Editing a minibinder against the acrEF/envCD operon transcriptional regulator

The target is the acrEF/envCD operon transcriptional regulator of the Enterobacter cloacae complex.

Target sequence: NTINKLESLPPMREMIRDRLILSENDDPLLMLREQFIVALQYIASEPRQYALLQILYHKCEFHDDVISECEIRKRIGLNDDYLRKTLKRCIARNVISSQTNIELALIVFHAFFSGVIKNWLMDSNNFNLYKQAPALVDNILATLNITRVAPVVYDTAS

Starting binder: SAIANSLRLRLVMLVFQYDLYEAAYEVLAASGSDDEDEEIKAELKALMAQVKAEIREVIDELRAILAADPGNATAREVLETADEMDIDSYNN

This is the structural model for those sequences.
Amino acid sequence: NTINKLESLPPMREMIRDRLILSENDDPLLMLREQFIVALQYIASEPRQYALLQILYHKCEFHDDVISECEIRKRIGLNDDYLRKTLKRCIARNVISSQTNIELALIVFHAFFSGVIKNWLMDSNNFNLYKQAPALVDNILATLNITRVAPVVYDTAS
Amino acid sequence: SAIANSLRLRLVMLVFQYDLYEAAYEVLAASGSDDEDEEIKAELKALMAQVKAEIREVIDELRAILAADPGNATAREVLETADEMDIDSYNN
């Protein structure tokens, strides 16, 4: 079986375009949110990525001398250097606390991202990763110690 | 800058694709393989080469933006991030 070449879903270029038009305000936390969502939705919508992830998790169970599941988890997610730099920007902009332990946040992000993907691979018919991606990402980002100095536009409406 | 932010997202996603393809290739190469696995490995090498070329194009476009507008902080940040992501393996 070659990598599954099933037709159907919009190419990643279109998914990226739609997100970036909406995020021109250069907010690093919003940018991180959109990037995680695109990554999950791309995995959920691209048959090649699904097939590759199945190969990776299946083979690593039987060949742990080649690559561990821990290394796979690091490789599946967004790049650590990018994540680290983005979190530093969030701190510099006072959108998350300067006390944030960035390396711990990276560990939490990778555990969450890979766990969600693995659970989805195990039960993809009962878990709509594409539809749930925004909510999932919002939940993991809520673990950051968010500090926001006004000028949030409408924080007094409640 | 909208163009620089678009290139940032694209670069991040290209690196994500490359890392996944590379991990799959390494697992298949080390695990002993039949004819089907050899076909998949060849396809992965082609995909990696294609993504590597696209990464190079994104880097070149960012450099052109920064050359034309040295004050573009977003383009500078993206290029700095690319250097930290061990981009030399993608440019060679």

Every structure and binding outcome here comes from computation, and none from measurement.

1. The first step changes binder A to M at position 24, E to W at 26 and M to S at 85. A24 rests against target L56, E26 forms a salt bridge with target R75, and M85 touches target N79. These edits greatly weaken predicted binding, so the starting design remains the parent, the best so far. No reliable complex emerges. Crowding at 24 and loss of the salt bridge are plausible causes.

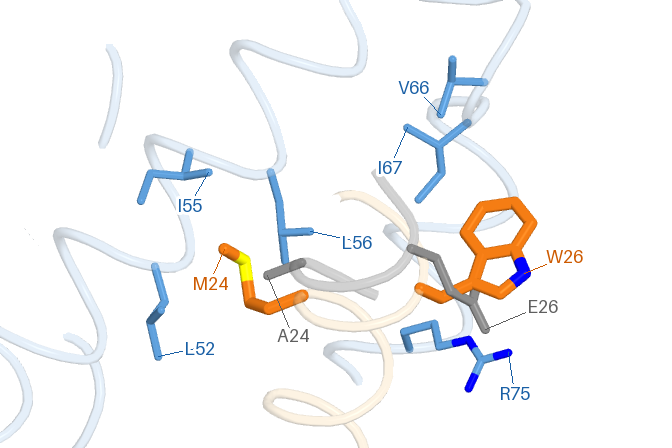
A to M at 24 and E to W at 26 near target L56 and R75, with old side chains gray, new ones orange and target residues blue. The close-ups each come from a single predicted structure, whose polar contacts are dashed; the discussion ignores those that don't recur across predictions.

2. Next come V to I at position 12, L to D at 20 and Y to M at 21, all in helix 1. V12 touches target Y82, L20 touches target L53, and Y21 meets target L52 and hydrogen-bonds to Q49. This variant is predicted to be a much weaker binder than the parent and is dropped. Its placement is uncertain, but burying a carboxylate beside leucine is probably costly.

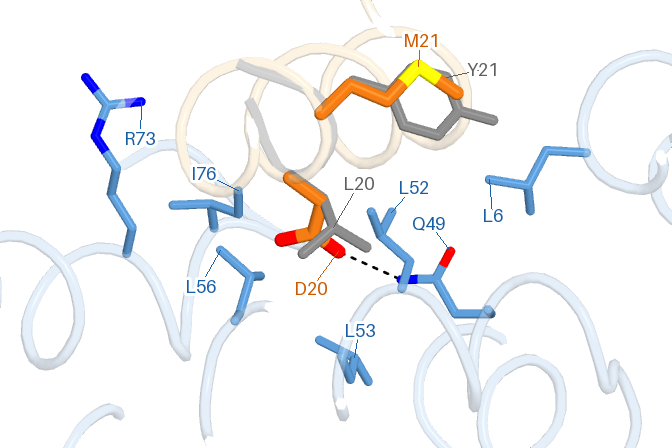
L to D at 20 and Y to M at 21, with target Q49, L52 and L53.

3. The edits are A to F at position 24, beside target L56, and E to K at 84, which pairs with target K85. Given these, the binder is predicted to bind far worse, and the parent stays. The binder docks differently, with F24 against target Q35, F36, L78 and Y82, and K84 grazing target E7. The original site may have no room for a ring, and lysine would repel target K85.

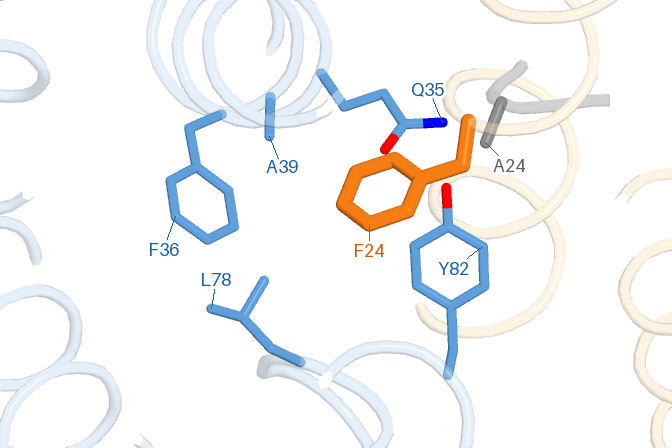
A to F at 24, with the old binder superimposed on the new pose, near target Q35, F36, L78 and Y82.

4. This step makes Y to M at position 21, L to A at 44 and E to K at 80. Y21 and L44 both meet target L52, Y21 also bonds to target Q49, and E80 pairs with target K85. The edits render the binder much less potent in prediction and are discarded. M21 keeps L52 but loses the hydrogen bond, A44 hardly reaches L52, and K80 has no lasting partner. The losses probably add up.

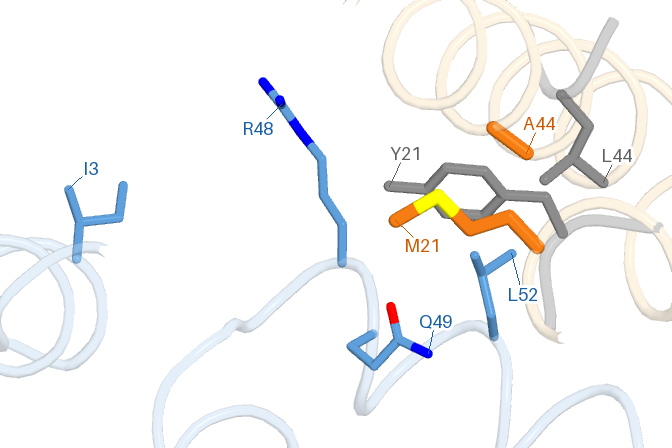
Y to M at 21 and L to A at 44, with target Q49 and L52.

5. Helix 1 receives S to Q at position 6 and S to T at 31. S6 only brushes target L20, while S31 touches target H63. Predicted affinity improves, and this variant becomes the parent. Q6 now lies against L20, and T31 adds target I67. The larger side chains may fill spare room along the helix, although a few contacts elsewhere disappear.

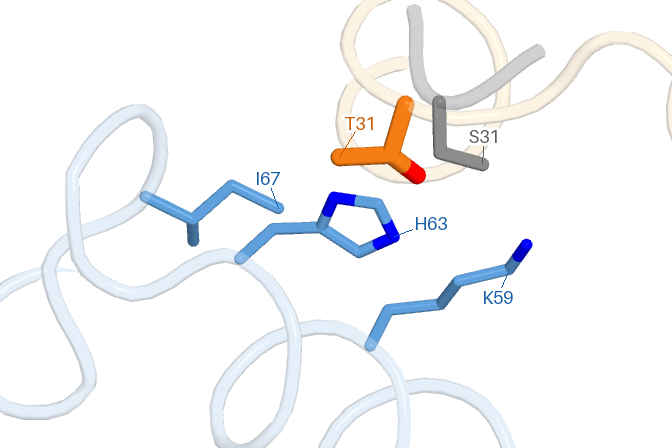
S to T at 31, with target K59, H63 and I67.

6. The edits are A to E at position 2, in the opening loop, and T to Q at 74, in helix 3. The old residues skim target S23 and D26, respectively. The pair weakens predicted binding and is set aside. Both new residues remain marginal, and binder F16 loses target F113. The contacts offer no clear explanation.

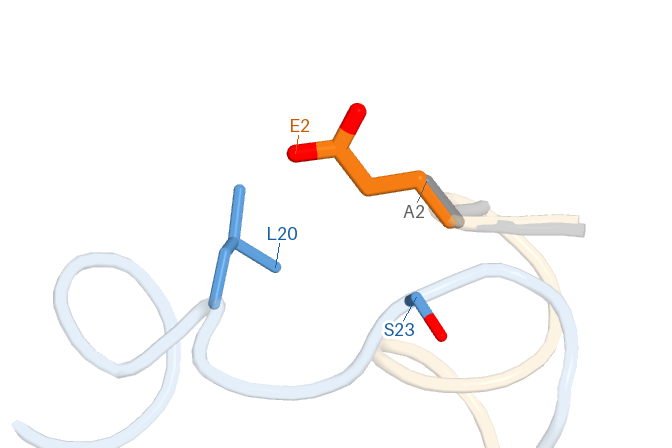
A to E at 2, with target L20 and S23.

7. Now come F to Y at position 16 and E to M at 77. F16 nestles among target A39, I43, G77, L78 and F113, while E77 pairs with target R89. The variant is a far weaker binder than the parent in prediction and is dropped. The binder shifts, Y16 meets target R17 and G77, and M77 makes no stable contact. The nonpolar pocket may reject a hydroxyl, though the lost salt bridge could also matter.

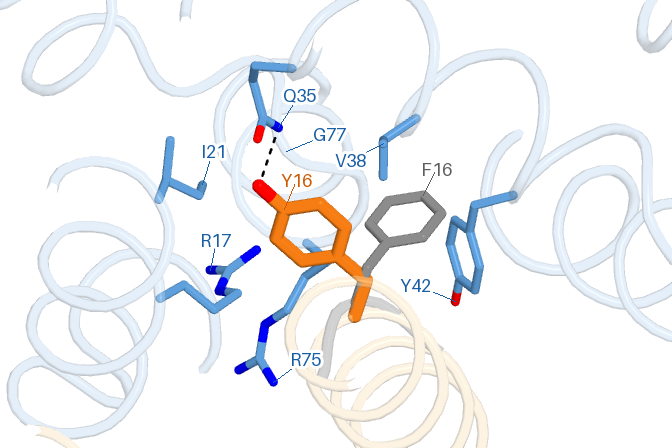
F to Y at 16, with the old binder superimposed on the new pose, near target R17 and G77.

8. Helix 1 takes L to K at position 7, V to L at 12 and D to F at 19. L7 has no regular partner, V12 touches target Q35 and Y82, and D19 grazes target R75 and N79. With these edits the binder is expected to bind much worse, so the parent stays. K7 is also unpartnered, L12 keeps the same neighbors, and F19 only skims R75. Binder F16 loses target F113, perhaps because added bulk disturbs the helix's seating.

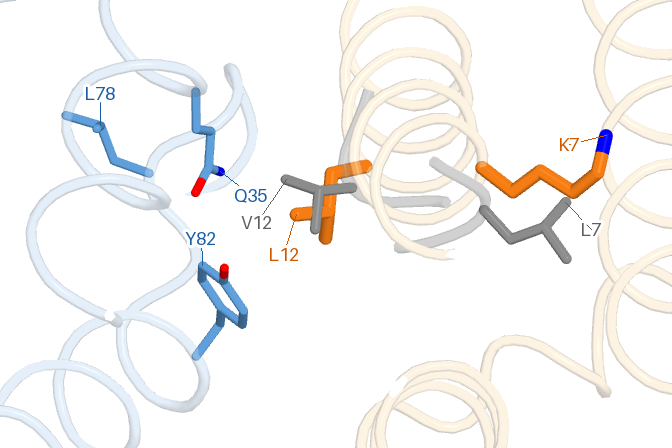
V to L at 12 and L to K at 7, with target Q35, L78 and Y82.

9. The edits are I to T at position 3, L to F at 20 and M to L at 85. I3 has no lasting contact, L20 touches target L53, and M85 meets target N79 and Y82. They render the binder more potent in prediction and are carried forward. F20 spreads across target Q49, L52, L53, L56 and I76, T3 reaches target S23, and L85 keeps Y82. The ring plausibly fills a hydrophobic hollow, though its contribution is not isolated.

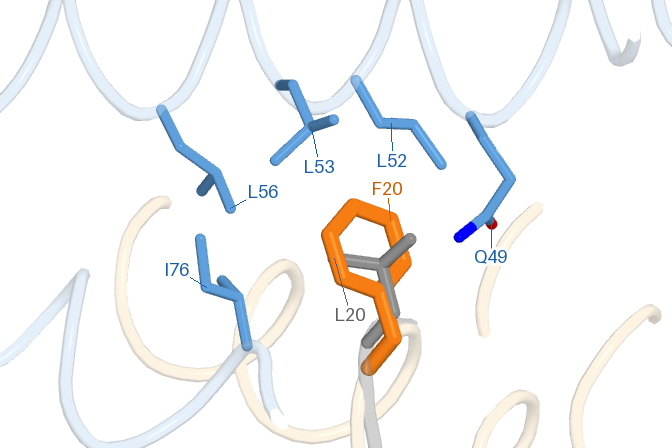
L to F at 20, with target Q49, L52, L53, L56 and I76.

10. This step makes V to L at position 12, E to R at 26 and E to Q at 54. V12 lies against target Q35 and Y82, E26 pairs with target R75, and E54 brushes target R13. Predicted affinity falls, and the parent is retained. L12 keeps valine's partners, Q54 grazes target L9, and R26 sits close to R75. Turning attraction into repulsion is a likely cause.

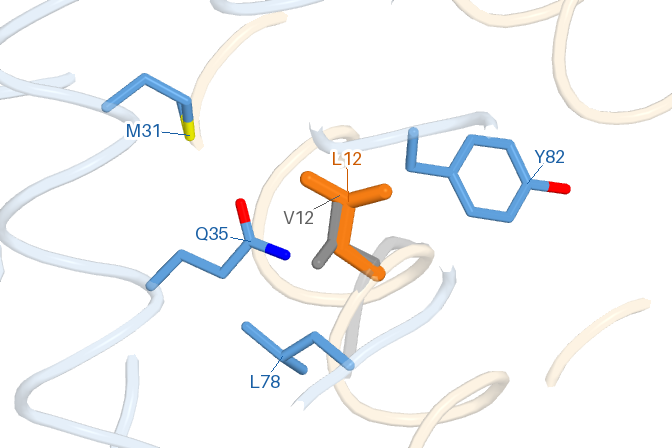
V to L at 12, with target Q35 and Y82.

11. Next are A to E at position 2, R to L at 10 and A to E at 46. Neither alanine contacts the target steadily, while R10 touches target I16 and sits near the like-charged target R13. The edits strengthen predicted binding, giving a new parent. L10 settles against target M12, R13 and I16, binder E2 and E61 form salt bridges with R13, and E46 stays free. Removing the positive charge may let acids approach R13, which could explain why E2 finds a partner it lacks in step 6.

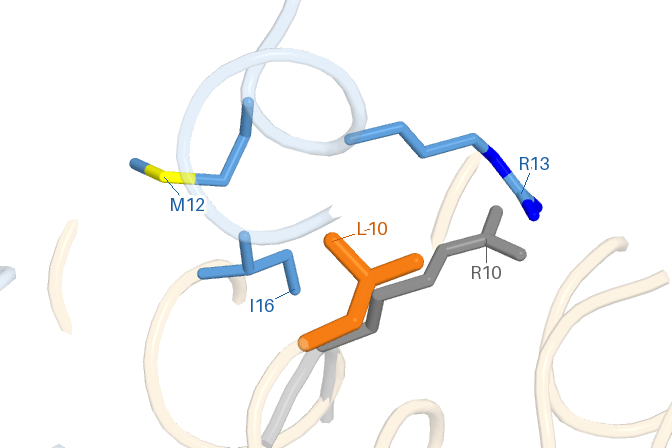
R to L at 10, with target M12, R13 and I16.

12. The edits are L to W at position 9, E to L at 39 and Q to F at 50. Binder L9 sits among target I16, R19, L20, M31, E34 and Q35, E39 is unpartnered, and Q50 touches target L9. The variant is a weaker predicted binder than the parent and is dropped. W9 gains target S23 but loses I16 and M31, F50 adds target P11, and L39 stays free. Tryptophan may be too large for leucine's niche.

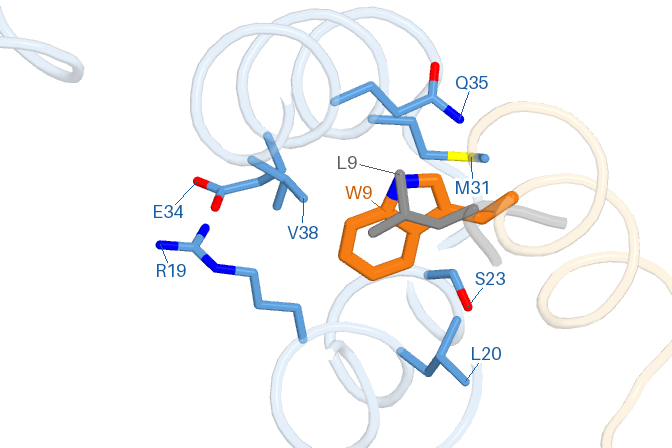
L to W at 9, with target R19, L20, S23, M31, E34 and Q35.

13. This step brings F to E at position 16, D to Y at 37 and E to V at 43. F16 fills the pocket by target I43 and F113, D37 pairs with target K59, and E43 skims target I3. So edited, the binder is predicted to bind worse, and the parent stands. E16 hydrogen-bonds to the backbone of target N79, Y37 hydrogen-bonds to K59, and V43 remains peripheral. These bonds probably fail to repay the lost packing and salt bridge.

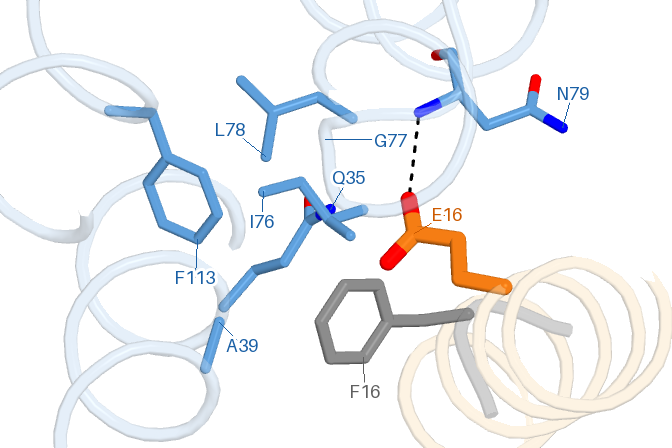
F to E at 16, with target A39, L78, N79 and F113.

14. The edits are E to P at position 26, which pairs with target R75, and L to I at 44, which touches target L52. They render the binder far less potent in prediction and are discarded. The binder docks another way, and neither new residue holds a contact. Proline removes the charge and may also distort helix 1.

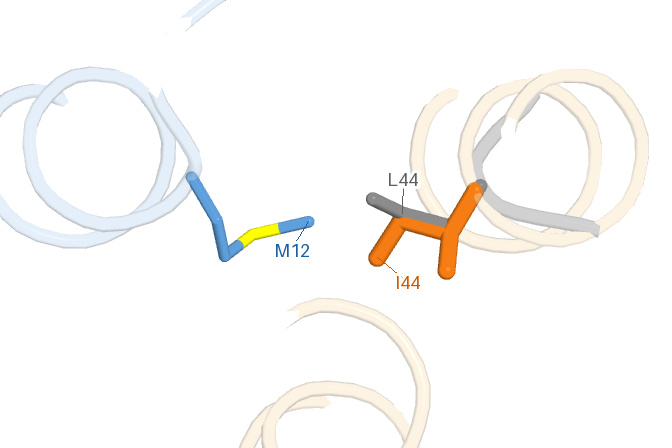
L to I at 44, with the old binder superimposed on the new pose, near target M12.

15. The edits are L to D at position 7, which grazes target R13, and A to W at 73, which has no regular partner. Predicted affinity drops sharply, and the parent stays. D7 still only grazes R13 and W73 is unpartnered, yet the binder shifts and its E2 loses the salt bridge to R13. The edited residues' contacts do not explain this, and the binder's own fold may be disturbed.

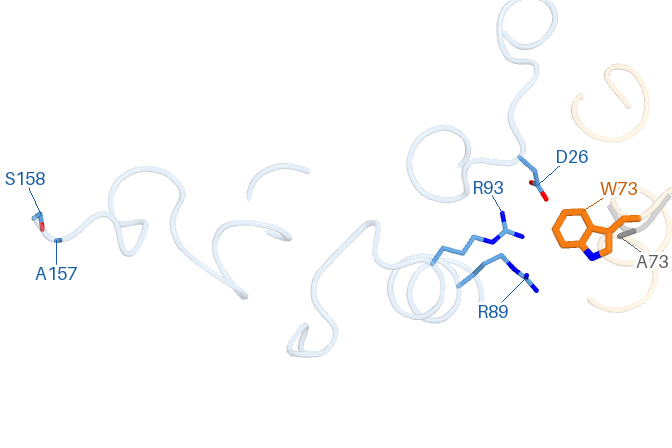
A to W at 73, with target D26, R89 and R93.

The best design is that of step 11, which also carries the edits of steps 5 and 9. It is predicted to bind far better than the start, with a confidently modelled interface.

Final binder: SETANQLRLLLVMLVFQYDFYEAAYEVLAATGSDDEDEEIKAELKELMAQVKAEIREVIDELRAILAADPGNATAREVLETADELDIDSYNN

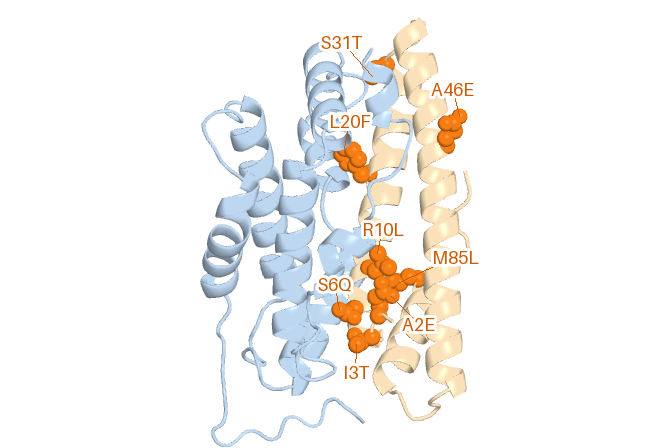
The final complex, with the target pale blue, the binder pale orange and side chains that differ from the start as orange spheres.

Since every step combines edits, preferences at single positions are inferences. The predictions favor a largely nonpolar face on binder helix 1. It has leucines at 9 and 10 near target I16, phenylalanine at 16 by target I43 and F113, and phenylalanine at 20 against target L52, L53 and L56. Valine at 12 and alanine at 24 appear to suit their space, while binder Y21 and L44 cover target L52. Glutamine at 6 and threonine at 31 extend the contact toward both ends of the helix.

Around this core, the predictions favor acids facing the target's basic residues: binder E2, E54 and E61 with R13, E26 with R75, D37 with K59, E84 with K85, and E77 with R89. They disfavor positive charges at 10, 26 and 84, added polarity at 16 or 20, extra bulk at 9, 12 or 24, and proline within helix 1.